# Designing a minibinder against SecB

The starting design is an 88-residue minibinder that lays its first strand and first helix against the preprotein translocase subunit SecB from Bacteroidota. Structures and outcomes here are computed, not measured: effects on binding are predicted by evaluating modelled interfaces.

Target sequence: MLEAQKAAFSFESFKVPKFSYDEGNHLGTELNVGFLPSGQYNSESGKFELTLKFVTHDVGNENKVVFELTSISIFKFSPAVPFNEIPPFFYKNAIAIIFPYIRSFISTLTLQADTKLLKLGLMNLSNLEKPLIANTTEV

Starting design: GFEFEFFYEKDEDEEIDEEFLDKVYNKLADVFAYIRQNPGKNKYYEFTIDENGYEATLKIDAEYDPENDVNLVKVYIYIRKKKKGDDQ

Predicted complex (target, then binder):
């Protein structure tokens, strides 16, 4: 049986209101990466605000933050849809749209700091979709 | 900015392997990054991902509106689970 989904939305903005980088905490060769996604959706306007928090720690020292950031991304459904009618694949697509912006931010920052460059490879996007859906609320 | 229309279809009722879906969406992320950095350079993108017994066809139509500085992007994602005889 064929399953079909359609979605129309705009990606309007991306910003990073908070970040930190401490080179001194990058002691080893491996980093633990944690993402904490959440969303707020207004079904009257169709505005979806996606907050994505990103934290890295040195593998051997989980109490030492190497890099962290909080990003806020704005999407808008046109026309607006009810919260329970947001297409399930929107969440993966939203993360896929945002990830290059985060990667670019990190690359620019570490290059300007003239330090060891943090490199984000392929994301395990499936691990982010479920938390995003679970942490998305209607406003 | 971007204005997206997504069309997603799959051929089976079964859940699609998450590892395969990750490959599909990482490819999309690369394409969206390219369009952002090169607005209006290409109007059409097409890719096939053939792995783990699945085949995904990705078709992307992209227009650039310089007046509003927006990329108008239509994304078609078609996924099928390959039958045993298809993997020749």
């Amino acid at each position: 049986m064929l399953e079909a989904q359609k979605a129309a939305f705009s990606f309007e903005s991306f910003k990073v209101p908070k970040f930190s980088y401490d080179e001194g905490n990058h002691l080893g060769t491996e980093l633990n990466v944690g993402f904490l996604p959440s969303g707020q959706y207004n079904s009257e306007s169709g505005k979806f605000e996606l907050t994505l928090k990103f934290v890295t720690h040195d593998v051997g020292n989980e109490n030492k933050v190497v890099f962290e950031l909080t990003s806020i991304s704005i999407f808008k459904f046109s026309p607006a849809v009810p919260f329970n009618e947001i297409p399930p694949f929107f969440y993966k697509n939203a993360i896929a749209i945002i990830f290059p912006y985060i990667r670019s931010f990190i690359s620019t920052l570490t290059l300007q700091a003239d330090t060891k460059l943090l490199k984000l490879g392929l994301m395990n996007l499936s691990n982010l979709e479920k938390p995003l859906i679970a942490n998305t609320t209607e406003v | 900015g971007f204005e997206f229309e997504f069309f997603y279809e799959k051929d089976e009722d079964e859940e699609i392997d998450e590892e395969f879906l990750d490959k599909v969406y990482n490819k999309l992320a690369d394409v969206f990054a390219y369009i952002r950095q090169n607005p209006g350079k290409n109007k059409y993108y097409e890719f096939t991902i053939d792995e783990n017994g699945y085949e995904a066809t990705l078709k992307i139509d992209a227009e650039y509106d310089p007046e509003n500085d927006v990329n108008l992007v239509k994304v078609y994602i078609y996924i099928r689970k390959k039958k045993k005889g298809d993997d020749q």

The binder's strand pairs with the target's strand from Glu3 to Phe11 through backbone hydrogen bonds. Binder Phe2, Phe4, Phe6 and Tyr8 rest against a largely hydrophobic surface that includes target Phe9, Phe11, Phe89 and Ile97. Alongside, binder Tyr25, Ala29, Phe32, Ala33 and Arg36 follow the target helix from Lys92 to Tyr101, while binder Asp22 and Asn26 hydrogen-bond to the target backbone between Met123 and Ser126.

Every substitution below is in the binder, and each design is built on and compared with the best design so far.

## What does tyrosine 25 to glutamine do?

The design underperforms in silico, so Tyr25 stays. In the binder's helix, the tyrosine lies against target Lys92 and Asn93. Glutamine still touches Lys92, reaches Leu125 and hydrogen-bonds to the backbone of Lys92 and Ser126, but leaves Asn93. The added polar bonds apparently do not make up for the broad ring.

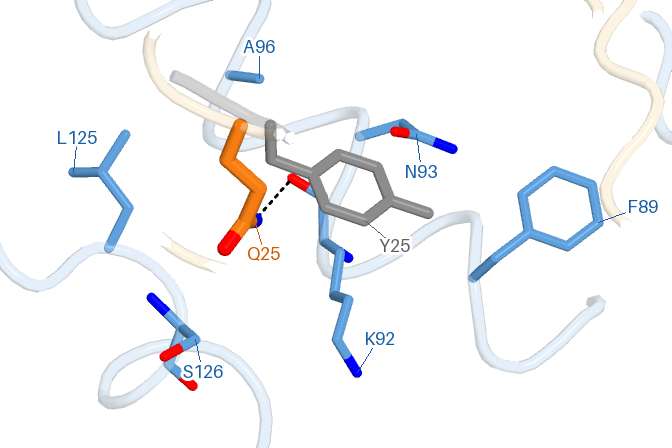
Tyrosine 25 to glutamine near target Lys92, Asn93, Leu125 and Ser126, with the old side chain gray, the new one orange and the target's residues blue. These views use one predicted model apiece and draw its polar contacts as dashes; the text follows the consensus of the predictions, so the two can differ.

## What follows from glutamate 3 to glutamine?

This design outperforms the start in silico and becomes the best design so far. Either side chain, on the binder's strand, only grazes target Phe9 and Ser10, so local contacts do not explain the gain from removing the charge. Elsewhere, binder Asp22 gives up its hydrogen bonds to target Ser126 and meets Leu125, binder Tyr25 bonds to target Asn93, and binder Asn26 settles against target Met123.

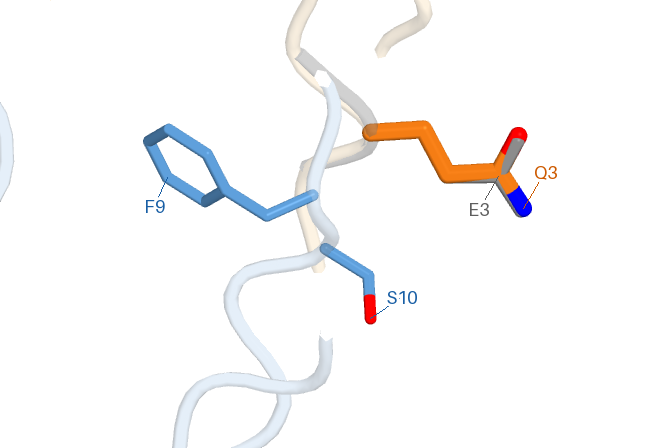
Glutamate 3 to glutamine beside target Phe9 and Ser10.

## How does alanine 29 to methionine fare?

By the model, it is less likely to bind, and Ala29 remains. The small helix residue fits against target Ala96 and Pro100. Methionine keeps Pro100 and extends to Phe99 and Leu125, but loses Ala96, while binder Phe2 parts from target Phe11. A long side chain may be too much where the helices approach closely.

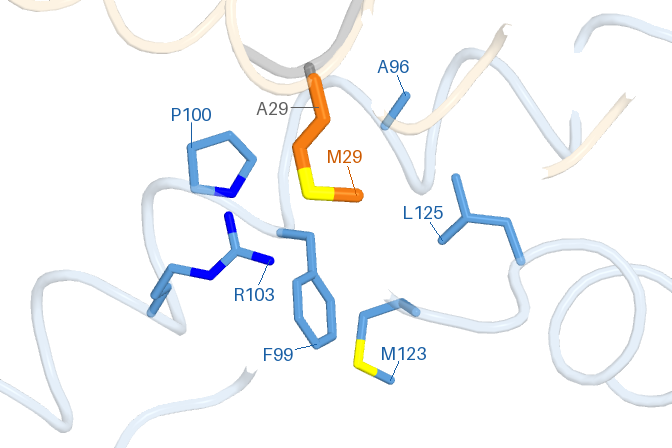
Alanine 29 to methionine among target Ala96, Phe99, Pro100 and Leu125.

## What about phenylalanine 7 to glutamine with tyrosine 8 to lysine?

The pair underperforms by a wide margin in silico and is dropped. On the binder's strand, position 7 still touches target Lys6, and position 8 keeps its backbone bond to target Gln5 and its contact with Phe89. The contacts do not account for the fall. Added positive charge near target Lys6 could be unfavorable, but neither substitution is tested alone.

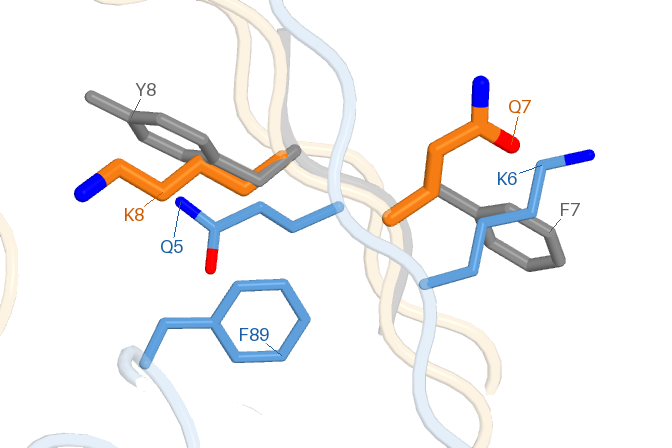
Phenylalanine 7 to glutamine and tyrosine 8 to lysine with target Gln5, Lys6 and Phe89.

## What comes of tyrosine 25 to leucine with alanine 29 to valine?

The design is about as likely to bind as before, by the model, and is not adopted. Leu25 keeps target Lys92 and Leu125 but exchanges Asn93 for Ser126. Val29 retains target Ala96 and Pro100 and adds Phe99. This face of the binder's helix seems to accept moderate hydrophobic replacements, though a gain at one position could mask a loss at the other.

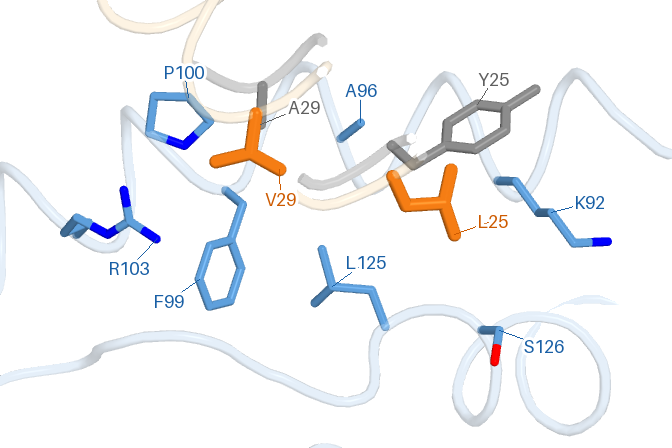
Tyrosine 25 to leucine and alanine 29 to valine near target Lys92, Ala96, Phe99, Pro100 and Leu125.

## How do phenylalanine 6 to isoleucine and glutamate 18 to aspartate fare?

Together they underperform in silico, and neither is kept. On the strand, Phe6 touches target Phe9, Asn93 and Ile97, whereas isoleucine trades Ile97 for Phe89. In the helix, Asp18 makes a backbone hydrogen bond with target Ser126, which Glu18 only brushes. Poorer filling of the hydrophobic patch is a plausible cause, but the two effects cannot be separated.

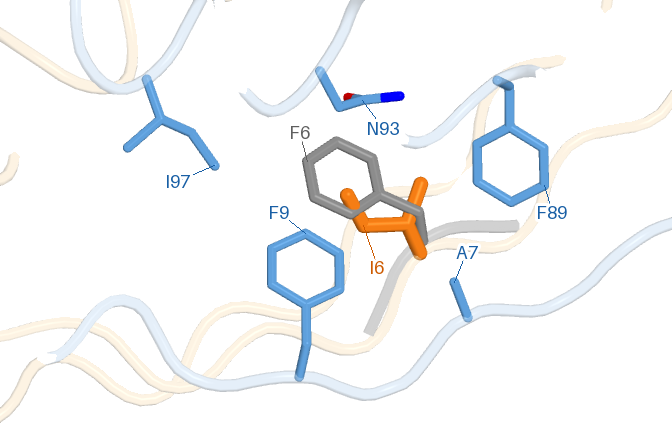
Phenylalanine 6 to isoleucine among target Phe9, Phe89, Asn93 and Ile97.

## What does tyrosine 8 to glutamate do?

In silico it performs about level with the best design so far, which stands. Glutamate preserves the backbone bond to target Gln5 and the contact with Phe89, although binder Lys10 loses its salt bridge to target Glu3. An aromatic ring appears dispensable at this strand position.

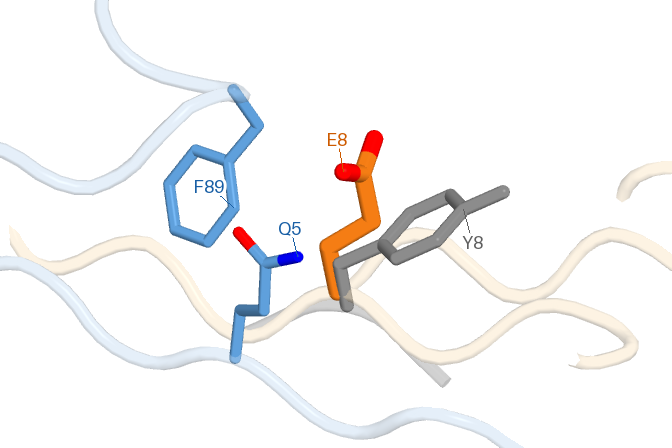
Tyrosine 8 to glutamate beside target Gln5 and Phe89.

## What about tyrosine 8 to histidine with tyrosine 25 to valine?

The model rates this design less likely to bind, so it is set aside. His8 keeps target Gln5 and Phe89 and adds a hydrogen bond to Asn93. Val25 keeps target Lys92 and Leu125 and gains Ala96, but loses Asn93. Since position 8 tolerates glutamate, the much smaller side chain at 25 is the likelier cause, though this is not isolated.

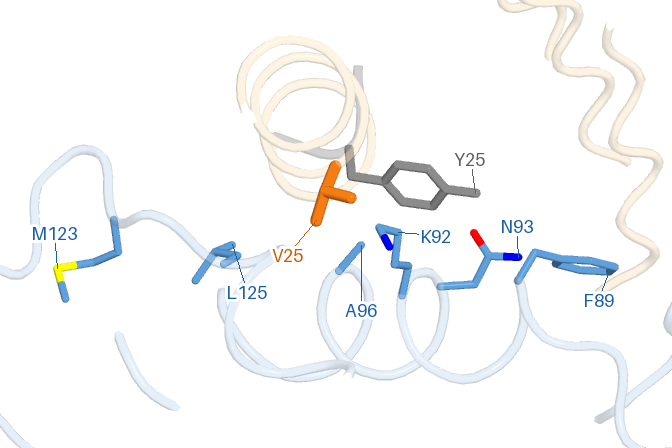
Tyrosine 25 to valine near target Lys92, Asn93, Ala96 and Leu125.

## What follows from phenylalanine 7 to glutamate with tyrosine 8 to histidine?

The pair outperforms the best design so far in silico, and both substitutions are carried forward alongside Gln3. Glu7 lies against target Lys6 as the phenylalanine did, and His8 retains target Gln5 and Phe89. Elsewhere, binder Glu18 gains a salt bridge to target Lys130, and binder Tyr78 meets target Leu2. An acid beside Lys6 makes electrostatic sense, but no salt bridge appears there, and the credit belongs to the pair.

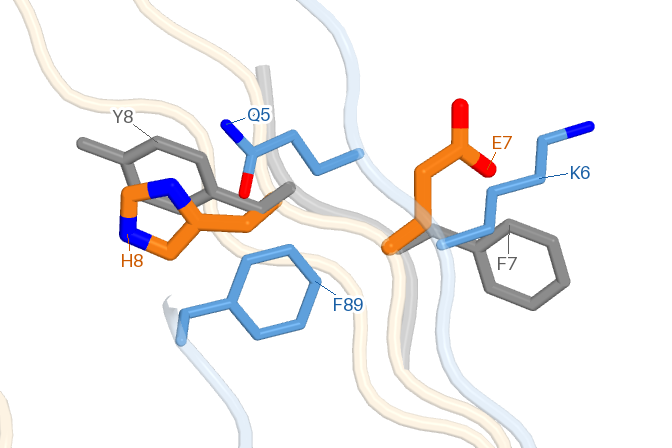
Phenylalanine 7 to glutamate and tyrosine 8 to histidine with target Gln5, Lys6 and Phe89.

## How does phenylalanine 4 to histidine fare?

It is far less likely to bind, by the model, and Phe4 stays. This strand residue bonds to the backbone of target Phe9 and nestles among Phe9, Phe11 and Ile97. With histidine, the model cannot place the binder reliably, so the new contacts are unknown. A smaller, polar ring probably suits this oily patch poorly.

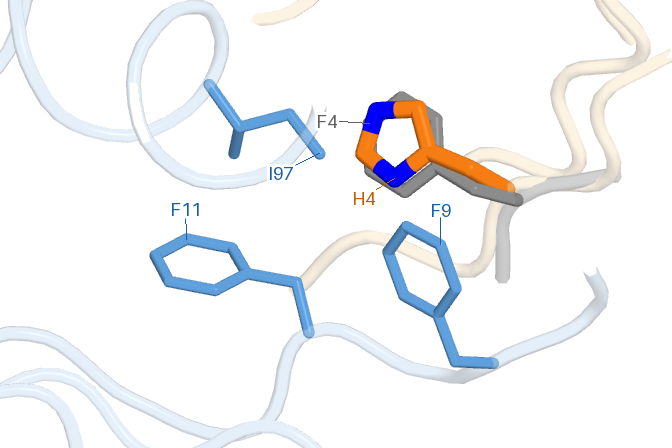
Phenylalanine 4 to histidine near target Phe9, Phe11 and Ile97, with the variant laid onto the earlier design's pose.

## What comes of histidine 8 to phenylalanine with asparagine 68 to lysine?

This combination underperforms in silico and is not retained. Phe8 keeps the same contacts with target Gln5 and Phe89, and position 68, in a binder loop, has no lasting target contact in either form. Binder Phe4 does lose target Phe11, and binder Phe32 loses target Ala96, but which substitution is responsible is unclear.

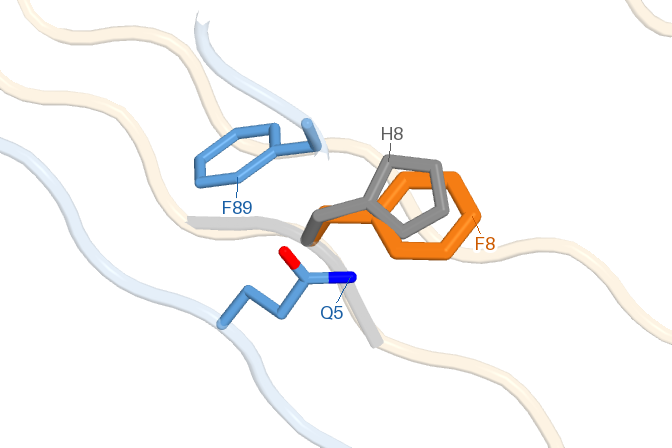
Histidine 8 to phenylalanine beside target Gln5 and Phe89.

## What about aspartate 11 to serine with phenylalanine 32 to isoleucine?

Binding becomes less likely, by the model, and both are dropped. In the helix, Phe32 spans target Ala96 and Ile97, while isoleucine reaches only Ile97. At the strand's end, Asp11 skims target Met1 and Leu2, and serine only Leu2. Nearby, binder Lys10 and Glu12 lose their backbone bonds to target Glu3 and Met1. Either thinner packing or a frayed strand pairing could explain the result.

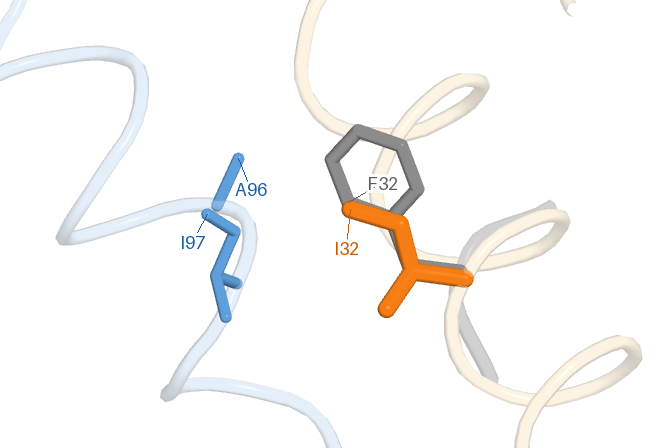
Phenylalanine 32 to isoleucine against target Ala96 and Ile97.

## What does aspartate 22 to leucine do?

Leucine underperforms aspartate in silico, so Asp22 remains. Both touch target Asn124 and Leu125 from the binder's helix, but only aspartate hydrogen-bonds to the backbone of Leu125. A hydrocarbon side chain cannot satisfy an exposed backbone group, which probably explains the loss.

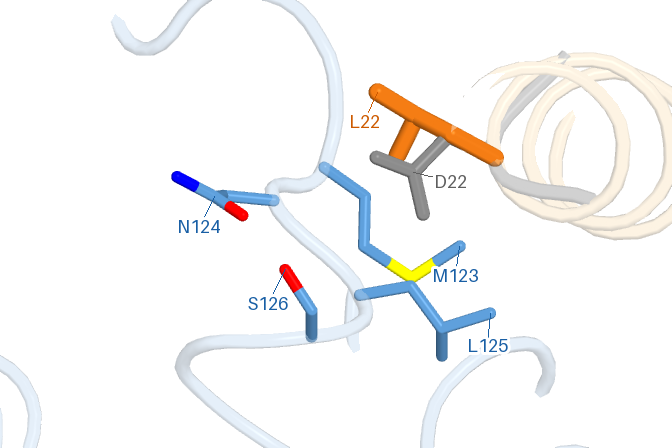
Aspartate 22 to leucine near target Asn124 and Leu125.

## How do aspartate 22 to leucine and asparagine 26 to phenylalanine fare?

The design is much less likely to bind, by the model, and is discarded. Leu22 again lacks the bond to target Leu125. One helical turn along, Phe26 keeps target Leu122 and Met123 and adds Phe99, but forfeits asparagine's hydrogen bond to the Met123 backbone. The drop exceeds that for Leu22 alone, suggesting that this target loop needs polar partners more than extra hydrophobic contact.

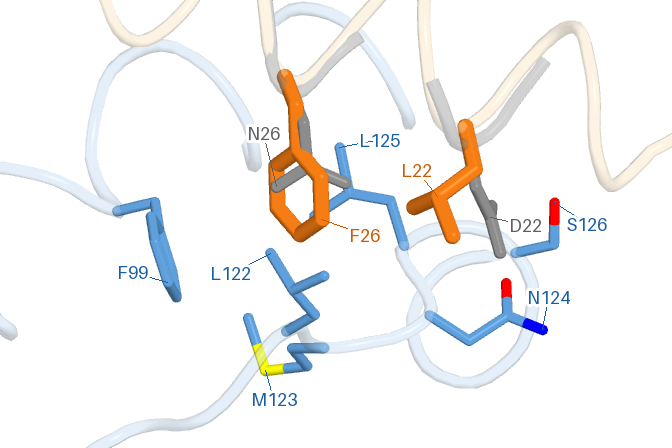
Aspartate 22 to leucine and asparagine 26 to phenylalanine near target Phe99, Leu122, Met123 and Leu125.

## What follows from asparagine 26 to histidine with alanine 33 to serine?

In silico the pair underperforms, leaving the best design so far unchanged. His26 preserves the bond to the target Met123 backbone, but its packing moves from Leu122 and Met123 to Phe99 and Leu125. Binder Asp22 and Tyr25 no longer rest against that leucine. Ser33 touches target Pro100 just as alanine does. The bulkier ring may crowd its neighbors, or the hydroxyl may sit poorly against proline.

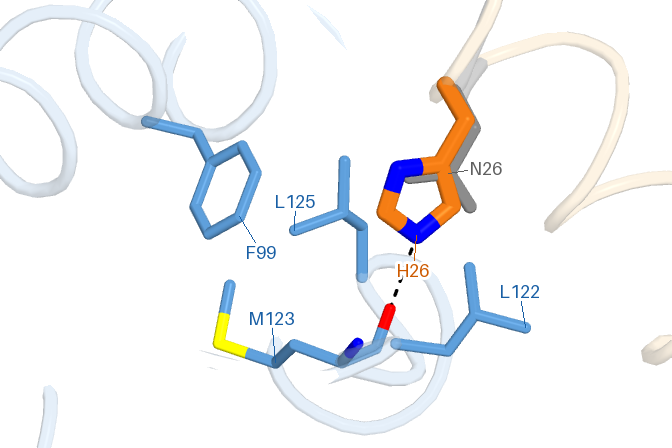
Asparagine 26 to histidine among target Phe99, Leu122, Met123 and Leu125.

## What comes of phenylalanine 4 to tyrosine?

Tyrosine makes the design less likely to bind, by the model, and Phe4 is retained. The backbone bond and the contacts with target Phe9, Phe11 and Ile97 all persist, so they do not explain the difference. The hydroxyl may be costly to bury, consistent with the result for histidine here.

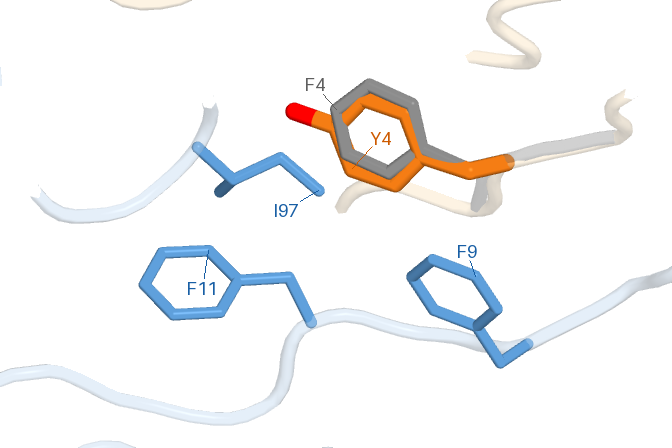
Phenylalanine 4 to tyrosine among target Phe9, Phe11 and Ile97.

## What does aspartate 22 to asparagine do?

The design roughly matches the best design so far in silico, and Asp22 stays. Asparagine loses the packing against target Asn124 and Leu125 but keeps the hydrogen bond to the Leu125 backbone. Set beside leucine, this suggests that the bond matters more than the charge or the packing.

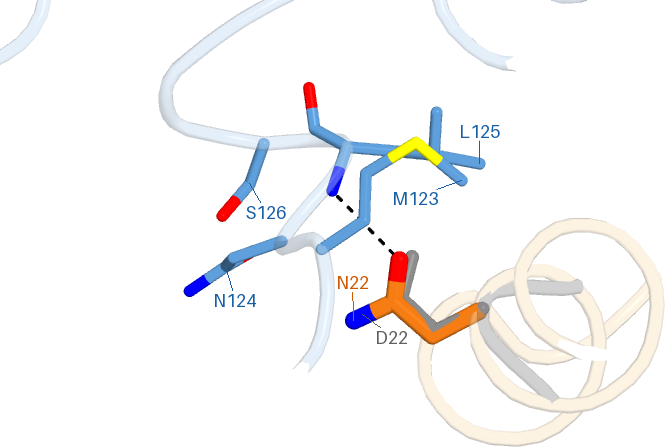
Aspartate 22 to asparagine near target Asn124 and Leu125.

## What about phenylalanine 2 to glycine with aspartate 22 to asparagine?

The pair underperforms heavily in silico and is not adopted. Gly2 keeps the backbone bond to target Phe11, and Asn22 bonds to the backbone of target Met123, Leu125 and Ser126. Because Asn22 alone changes little, glycine is the probable cause. Phe2 has no steady side-chain contact with the target at this stage, so its role may be to support the binder's own strand, which flexible glycine could loosen.

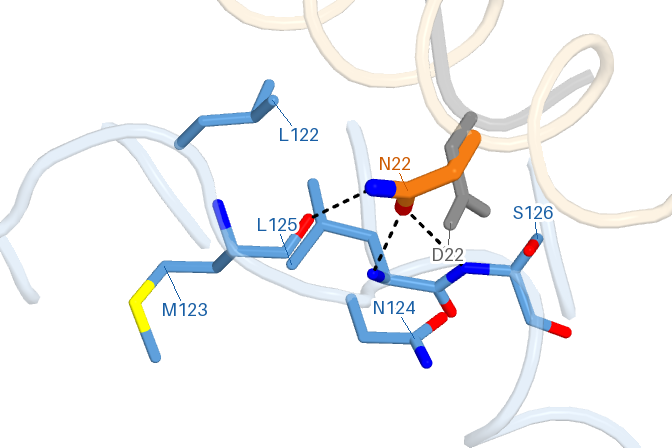
Aspartate 22 to asparagine beside target Met123, Asn124, Leu125 and Ser126.

## How does leucine 21 to alanine fare?

By the model, the design is less likely to bind, and Leu21 is kept. This helix residue only brushes target Lys92 and Leu125, and alanine only Leu125. Such faint contacts say little about the loss, although leucine may help seat the helix within the binder.

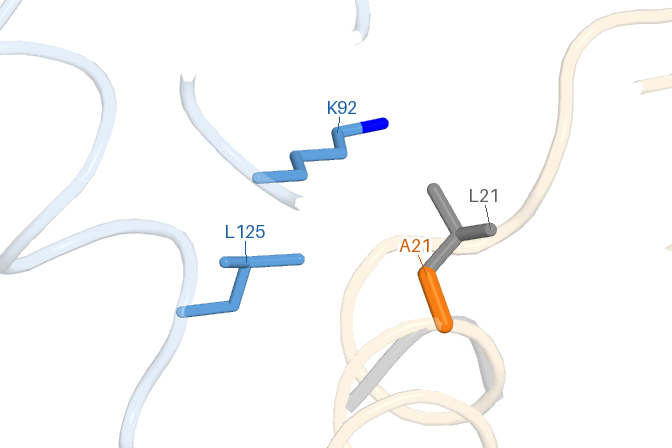
Leucine 21 to alanine near target Lys92 and Leu125.

## The resulting design

The best design overall carries glutamate 3 to glutamine, phenylalanine 7 to glutamate and tyrosine 8 to histidine, all in the first strand. It far outperforms the start in silico, and its interface is predicted with confidence.

Final sequence: GFQFEFEHEKDEDEEIDEEFLDKVYNKLADVFAYIRQNPGKNKYYEFTIDENGYEATLKIDAEYDPENDVNLVKVYIYIRKKKKGDDQ

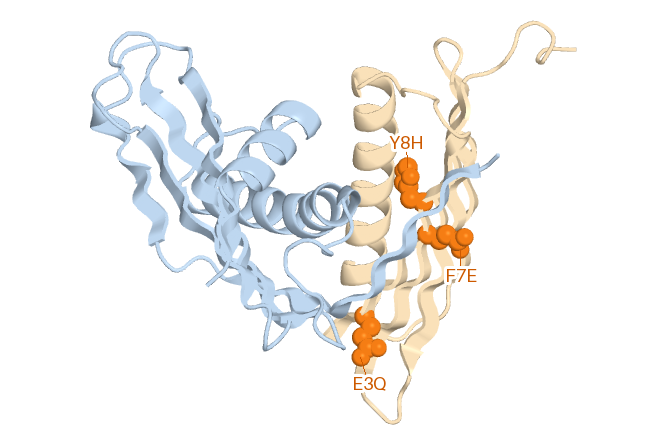
The whole final complex, with the target pale blue, the binder pale orange and the side chains that differ from the start as orange spheres.

## What SecB wants from a binder

The predictions favor a binder strand paired with the target's first residues, with phenylalanine at position 4 against target Phe9, Phe11 and Ile97. Phenylalanines at binder positions 2, 6 and 32 also look worth keeping, though their replacements come only in pairs. Polar residues suit other strand positions: glutamine at 3, and glutamate at 7 together with histidine at 8.

Along the binder's helix, the predictions favor leucine at 21, tyrosine at 25 and alanine at 29 and 33, with Leu25 and Val29 tolerated together. Aspartate or asparagine at 22 and asparagine at 26 supply hydrogen bonds to the backbone of target Leu125 and Met123.

They argue against polar rings at binder position 4, glycine at 2, a long side chain at 29, hydrophobic replacements at 22 and 26, and the pairing of Gln7 with Lys8.